# A nanobody against a methionine-centred helix of a DUF1738 protein

A methionine near the end of a short helix sat at the centre of this site on a DUF1738 domain-containing protein from Clostridium sp. A leucine lay beside it, with charged residues on either side and a loop just beyond. All structures and binding outcomes here were computed, and none came from an experiment.

Target sequence: MSNREIISTEAMLRGFEYTGDNLFTFQEWKNRGYSVKKGEKAFLQTSIWKRTTKKDKDGKEISKMFMTKASLFTIDQVQLLN

Starting nanobody: QVQLQESGGGLVQAGGSLRLSCAASGSISSNYVDGWYRQAPGKQRELLASINSKGYTFYADSVKDRFTISRDNAKNTVYLQINSLKPEDTAVYYCNSIIILSKNEREYYWGQGTQVTVSS

Predicted complex (target, then binder):
């Protein structure tokens, strides 16, 4: 199950009109030029897949996927960073 | 308890259309998400479209311009209109319902599936 499937399902169960572009983690909003408004609480929390890249003992890059809890904020909870 | 039954699948030529139906029996809470998934042989089941109790819809990028999900609350039935069908759309199509019972408790219901086969 992809992160998009996880996030869309969780948002929709809460009655939210999820578009794919209106609900992100704090860091994803920051990467897109937005910050979370002071005092806002996450709209939802759920476990999503994250990728990590490490080198093995031979210096070869390997990727691993793991589940981690993420806090997600709606577009209404953010403002332009600059 | 909810039981789901898909219908409307079959053999269709490329470029054609089908309307899939998912009839639900039993009680459904006011907080739910209904979805359509498909699974081709050797692939993982994938979400295509979903609709929540408020009527909001979500579509996977691969199908958003060809598929339309809708719900008839009077008939307790969810539909998937699948247009401009391609051979790669050949799969078993499943409906599901996710129903919230309480803050930490959910139920997941799946239909048995309906085969869609798209010929060239």
């Amino acid at each position: 199950m992809s992160n998009r499937e996880i996030i869309s399902t969780e948002a929709m169960l809460r009655g939210f009109e999820y578009t794919g572009d209106n609900l992100f983690t704090f860091q994803e909003w920051k990467n897109r030029g937005y910050s979370v408004k002071k005092g806002e609480k996450a709209f939802l929390q759920t476990s999503i897949w994250k990728r990590t890249t490490k080198k093995d003992k031979d210096g070869k890059e390997i990727s691993k996927m793991f589940m981690t809890k993420a806090s997600l904020f709606t577009i209404d909870q953010v403002q332009l960073l600059n | 308890q909810v039981q789901l039954q898909e219908s409307g699948g079959g053999l269709v030529q490329a470029g054609g259309s089908l309307r899939l139906s998912c009839a639900a029996s039993g009680s459904i809470s006011s907080n739910y998400v209904d979805g359509w998934y498909r699974q081709a042989p050797g692939k993982q089941r994938e979400l295509l479209a979903s609709i929540n109790s408020k009527g909001y819809t979500f579509y996977a990028d691969s199908v958003k311009d060809r598929f339309t999900i809708s719900r008839d609350n009077a008939k307790n039935t969810v539909y998937l209109q699948i247009n401009s069908l391609k051979p790669e759309d050949t799969a078993v199509y499943y409906c599901n319902s996710i129903i919230i019972l309480s803050k930490n408790e959910r139920e997941y219901y799946w239909g048995q599936g309906t085969q869609v086969t798209v010929s060239s």

Numbering runs sequentially along each chain rather than following an antibody scheme. The target's site spanned Arg4 to Gly20, so all higher numbers below belong to the binder.

In the starting model, the binder's Val33, Asn52, Tyr56 and Phe58 surrounded the target's Met12, while Val33 and CDR3 covered Leu13. From the framework, Leu47 met Glu5 and Asp61 paired with Arg4. Each variant carried one mutation and was compared with the reference, the best design up to that point.

## Along the target helix

The first variant put histidine in place of Arg106, a CDR3 residue that formed a salt bridge with the target's Glu10 and leaned on Leu13, though it also lay near the like-charged Arg14. This was expected to reduce affinity sharply. No reliable binding mode emerged, perhaps because histidine, shorter and mostly neutral, could not sustain the pairing with Glu10.

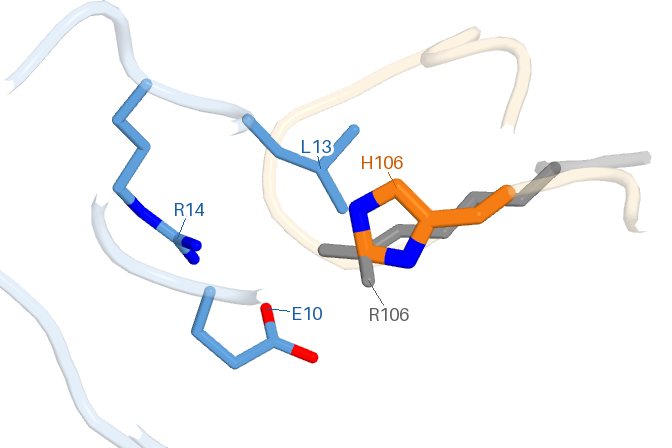
Histidine (orange) in place of Arg106 (gray), laid onto the earlier design's pose, with target residues Glu10, Leu13 and Arg14 in blue. In every panel, a dashed line is a polar contact in that particular model; some don't hold up in repeat predictions, and the text doesn't count them.

Next came arginine in place of Tyr32, in CDR1, where the ring only grazed the target's Leu13. Predicted affinity hardly moved, and the reference stood. Arginine made the same glancing contact, suggesting that this side chain contributed little directly.

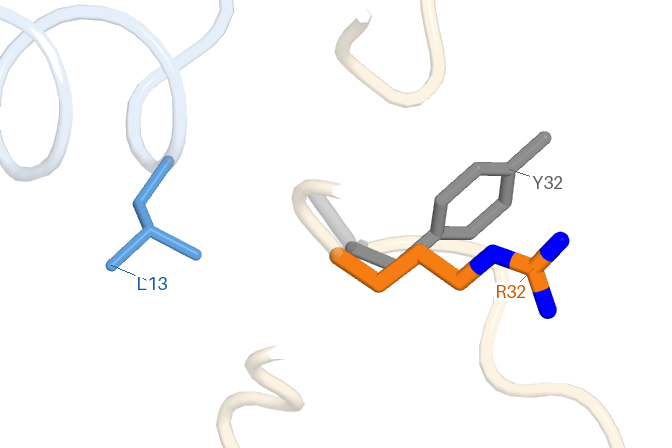
Arginine in place of Tyr32, shown with the target's Leu13.

Glycine in place of Phe58 removed a CDR2 ring that lay against the target's Arg4, Ser8, Met12 and Tyr18. A large loss of affinity was expected, and the complex could not be modelled with confidence. The ring spanned helix and loop, so its removal probably left a broad gap.

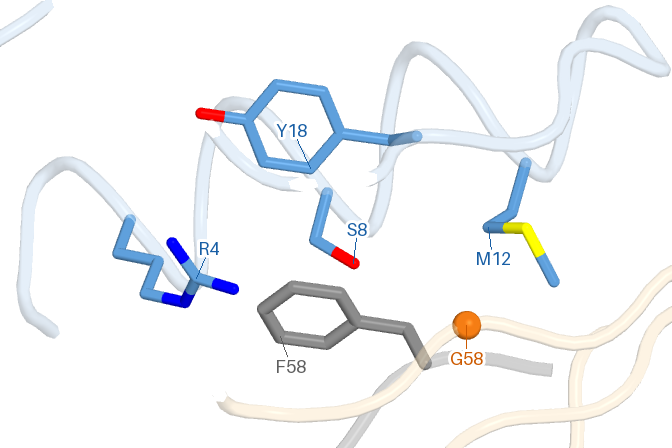
Glycine in place of Phe58, with the target's Arg4, Ser8, Met12 and Tyr18.

## The CDR3 tip and the edges of the Met12–Leu13 patch

At the tip of CDR3, glutamate was tried in place of Lys103, which had no lasting contact with the target. The mutation was expected to enhance affinity, and this variant became the reference. Glu103 formed a salt bridge with the target's Arg14, although Arg106 no longer rested on Leu13. The charge reversal apparently gave Arg14 a partner in an otherwise positive neighbourhood.

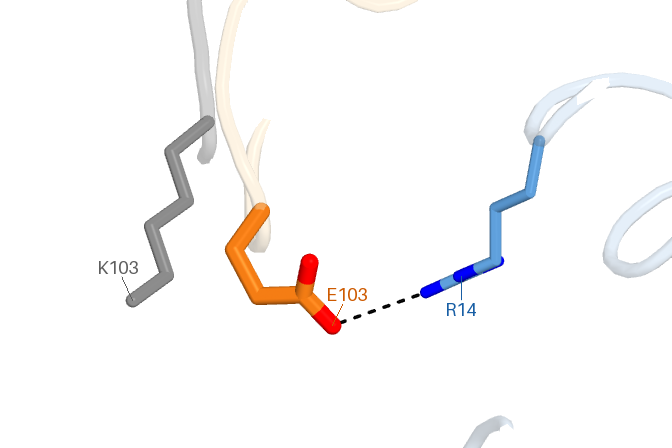
Glutamate in place of Lys103, with the target's Arg14.

Proline in place of Glu103 then altered the residue paired with Arg14. Affinity was expected to fall steeply. Proline made no persistent contact with the target; it had no charge to offer, and its ring may also have constrained the loop.

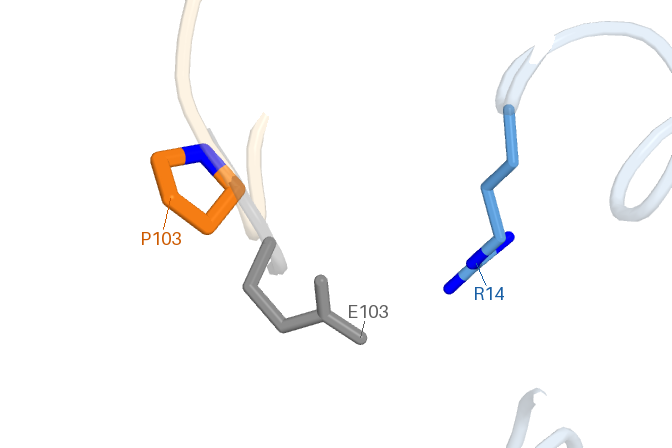
Proline in place of Glu103, shown with the target's Arg14.

In CDR2, valine went in place of Ser50, which just brushed the target's Met12. The variant was expected to bind far more weakly. Valine did pack against Met12, so the added contact did not explain the result. A branched side chain may have crowded its neighbours, or the serine hydroxyl may have mattered within the binder.

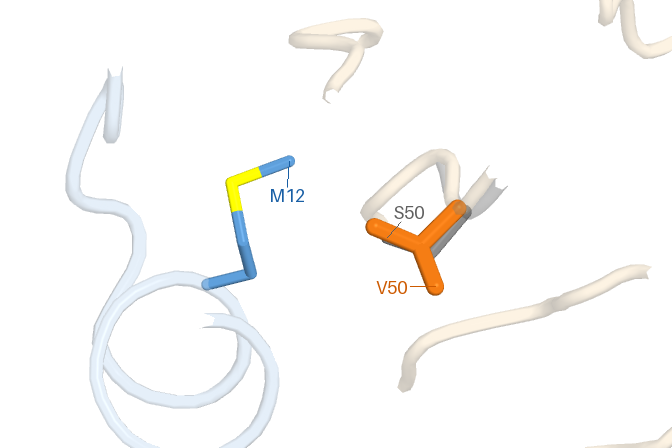
Valine in place of Ser50, with the target's Met12.

Arginine in place of Glu103 reversed the charge on the residue that bridged to the target's Arg14. This was expected to reduce affinity greatly. Like the original lysine, arginine found no stable partner, and it was probably repelled by Arg14. Of the residues tried here, only the acidic one engaged the target.

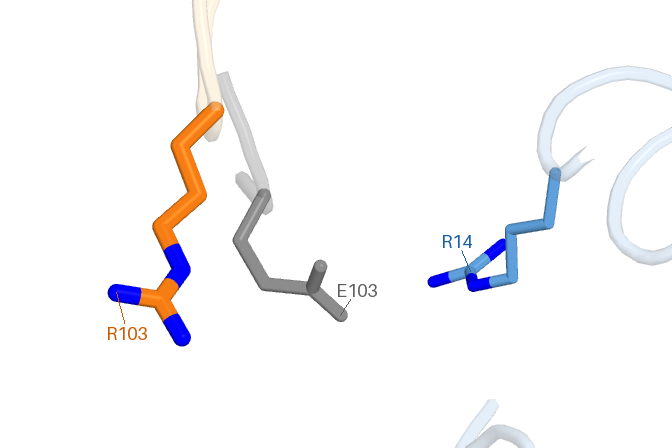
Arginine in place of Glu103, alongside the target's Arg14.

Phenylalanine in place of Tyr32 took the hydroxyl off the ring that skimmed Leu13. A reduction in affinity was expected. The ring still only skimmed Leu13, while the target's Glu5 traded its backbone hydrogen bond with Leu47 for a hydrogen bond with Tyr37. Since arginine had been tolerated, this position may prefer a polar tip, but the local contacts gave no explanation.

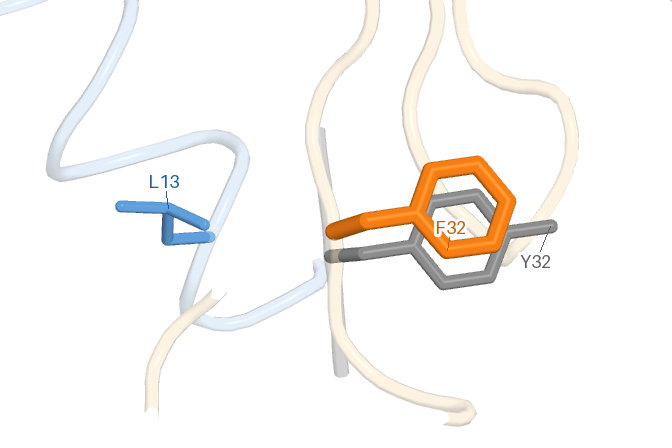
Phenylalanine in place of Tyr32, with the target's Leu13.

Glycine in place of Ser50 removed the small side chain at the edge of Met12. This was expected to weaken binding severely, and no dependable pose was found. With both a larger and a smaller residue faring badly, serine's size or hydroxyl seemed to matter more than its faint target contact implied.

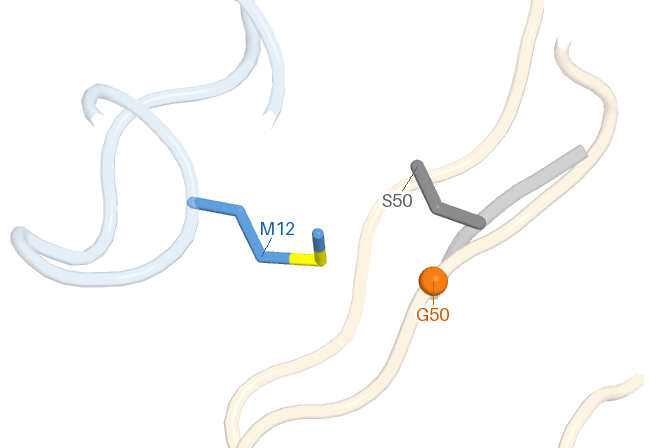
Glycine in place of Ser50, shown with the target's Met12.

## CDR3 over Leu13

Leucine in place of Ile100 moved the branch point of a side chain that packed against the target's Leu13. An affinity gain was expected, and the variant took over as the reference, with Glu103 retained. Leu100 still covered Leu13. In CDR2, Asn52 gained a hydrogen bond to the backbone of Phe16, while Tyr56 drew away from Gly15. Leucine's shape may have let the whole binder seat a little differently.

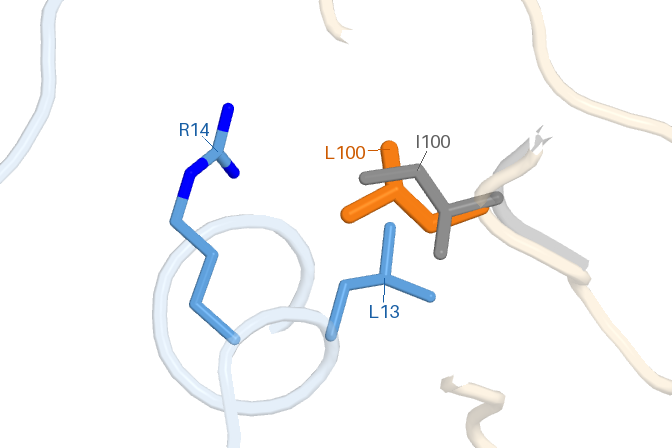
Leucine in place of Ile100, with the target's Leu13 and Arg14.

Glutamate in place of Leu100 brought a charge to that nonpolar contact with Leu13. The mutation was expected to reduce affinity. Glutamate scarcely reached Leu13, and both the Asn52–Phe16 hydrogen bond and the Glu103–Arg14 salt bridge disappeared, although Tyr56 picked up Gly15 and Phe58 picked up Thr19. Even with Arg14 nearby, a carboxylate was probably a poor cover for a leucine.

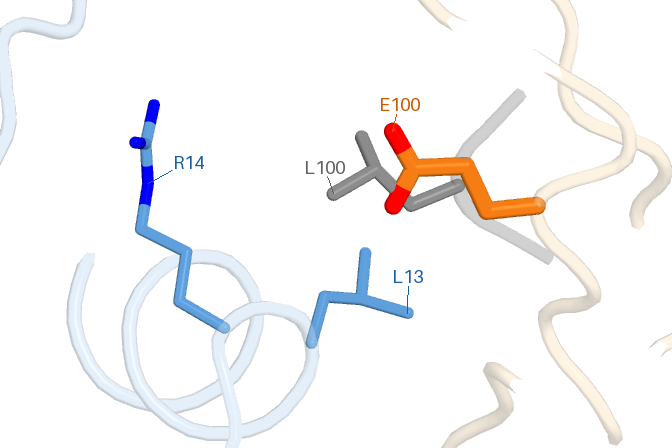
Glutamate in place of Leu100, near the target's Leu13 and Arg14.

The next variant had phenylalanine in place of Ile98, another residue resting on Leu13. Weaker binding was expected. The ring lay against the target's Met12 and Glu17 instead, which suggested that it did not fit the space isoleucine had occupied.

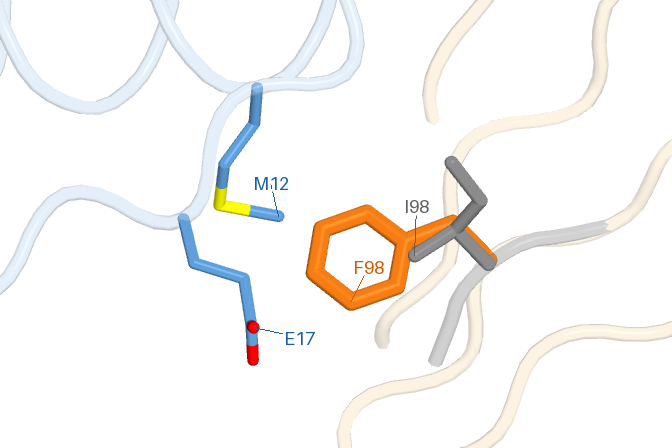
Phenylalanine in place of Ile98, with the old binder laid onto the new pose and the target's Met12 and Glu17 drawn.

## CDR2 beside the target loop

Valine in place of Ile51 shortened a residue that made only marginal contact with the target's Met12. Affinity was expected to stay about the same, so the reference kept isoleucine. The contact remained marginal, while Tyr56 regained Gly15 and Asn52 lost its bond to Phe16. That bond alone was therefore unlikely to account for the advantage of Leu100.

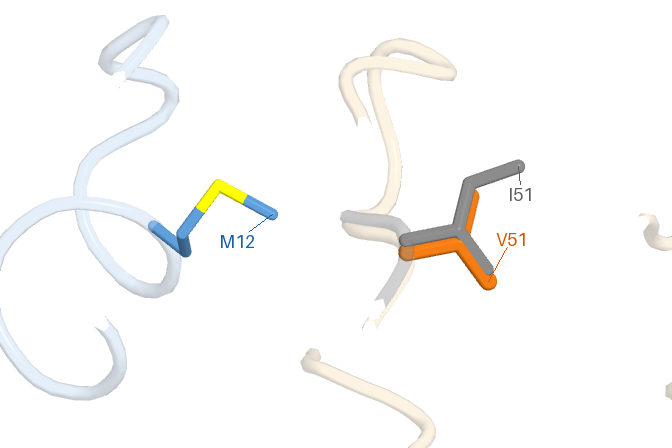
Valine in place of Ile51, with the target's Met12.

Phenylalanine was then tried in place of Tyr56, whose ring lay on the target's Glu17. No appreciable change in affinity was expected, and the mutation was not carried forward. Phenylalanine packed on Glu17 in the same way, so the hydroxyl appeared dispensable.

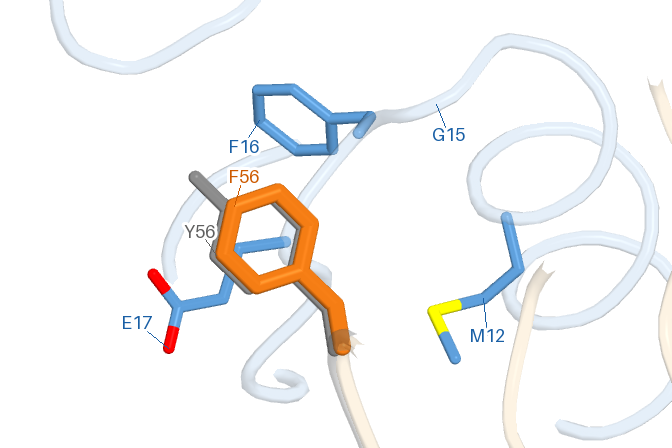
Phenylalanine in place of Tyr56, with the target's Met12, Gly15, Phe16 and Glu17.

## The nonpolar contacts around Leu13 and Met12

Leucine in place of Ile98 exchanged one isomer for another against the target's Leu13. This was expected to reduce affinity drastically. The binder adopted a different pose, in which Leu98 had no consistent target contact. Taken with the phenylalanine variant, this suggested that position 98 needed isoleucine's β-branched shape, even though the same exchange had helped at position 100.

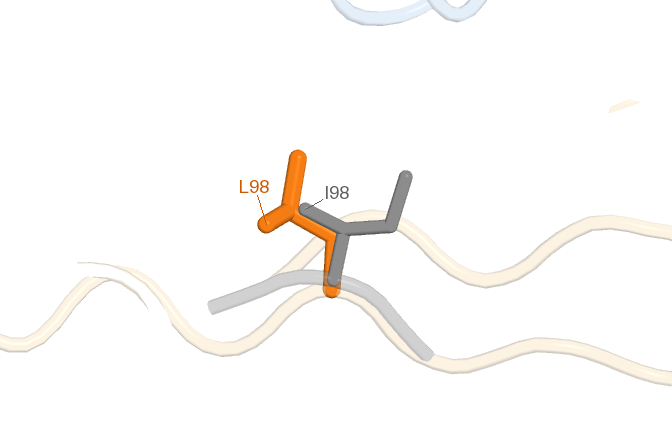
Leucine in place of Ile98, with the old binder laid onto the new pose and no target residue close enough to draw.

Valine in place of Leu100 put a smaller side chain where leucine had covered Leu13. Affinity was expected to drop. Valine still packed on Leu13 and Tyr56 gained contact with Gly15 and Phe16, but the Asn52–Phe16 hydrogen bond and the Glu103–Arg14 salt bridge were lost. Leucine's reach and branching may have held CDR3 where Glu103 could best meet Arg14.

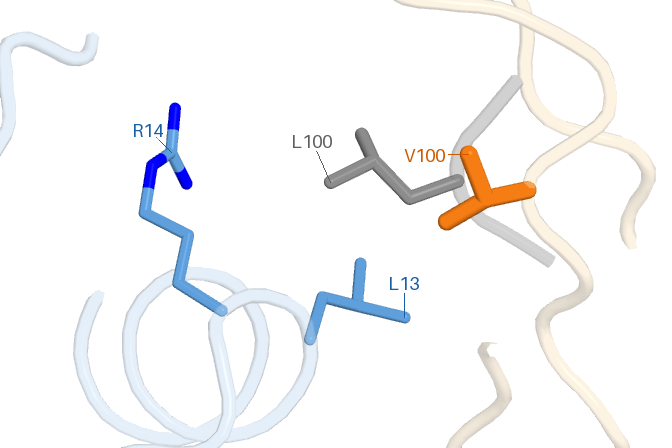
Valine in place of Leu100, shown with the target's Leu13 and Arg14.

Glutamine in place of Phe58 made a polar residue of the one that lay across the target's Arg4, Ser8, Met12 and Tyr18. The substitution was expected to reduce affinity. Glutamine touched the same residues only lightly, and Asp61 lost its salt bridge with Arg4. As with glycine, the likely cause was the loss of a broad, flat packing surface.

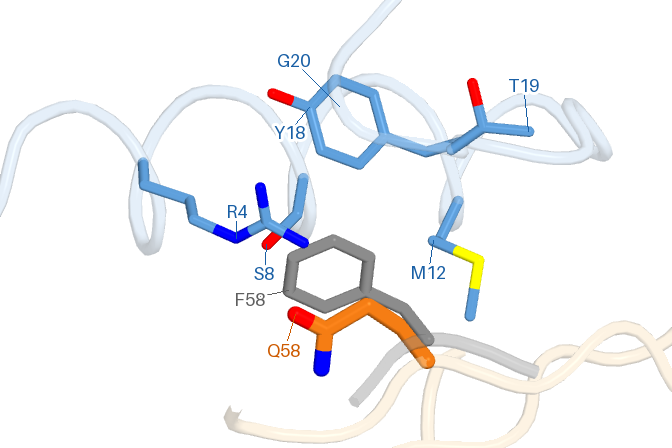
Glutamine in place of Phe58, with the target's Arg4, Ser8, Met12, Tyr18, Thr19 and Gly20.

## The resulting complex

The best design carried glutamate in place of Lys103 and leucine in place of Ile100. It was expected to bind far more tightly than the starting nanobody, although its modelled interface was only moderately confident.

Final nanobody: QVQLQESGGGLVQAGGSLRLSCAASGSISSNYVDGWYRQAPGKQRELLASINSKGYTFYADSVKDRFTISRDNAKNTVYLQINSLKPEDTAVYYCNSIILLSENEREYYWGQGTQVTVSS

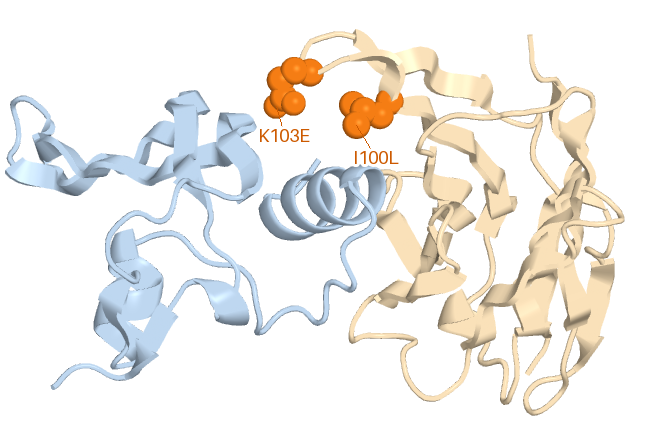
The whole final complex, with the target in pale blue, the binder in pale orange and the side chains that differ from the start as orange spheres.

## What the target wanted from a binder

The predictions favored closely fitted nonpolar cover for the target's Met12 and Leu13: an aromatic ring at binder position 58, isoleucine at 98 and leucine at 100. Around that core they favored complementary charges, with Glu103 facing Arg14 and Arg106 facing Glu10. Val33, Leu47, Asn52, Lys54 and Asp61 also contacted the target but were never varied. Ser50 was best left alone despite its faint contact, whereas valine at 51, phenylalanine at 56 and arginine at 32 made little predicted difference.

The models argued against a small or polar residue at 58, a reshaped side chain at 98, a shorter or charged one at 100, a positive charge or proline at 103, histidine at 106 and phenylalanine at 32. Even a swap between isoleucine and leucine could move predicted affinity in either direction, so shape appeared to count as much as hydrophobicity.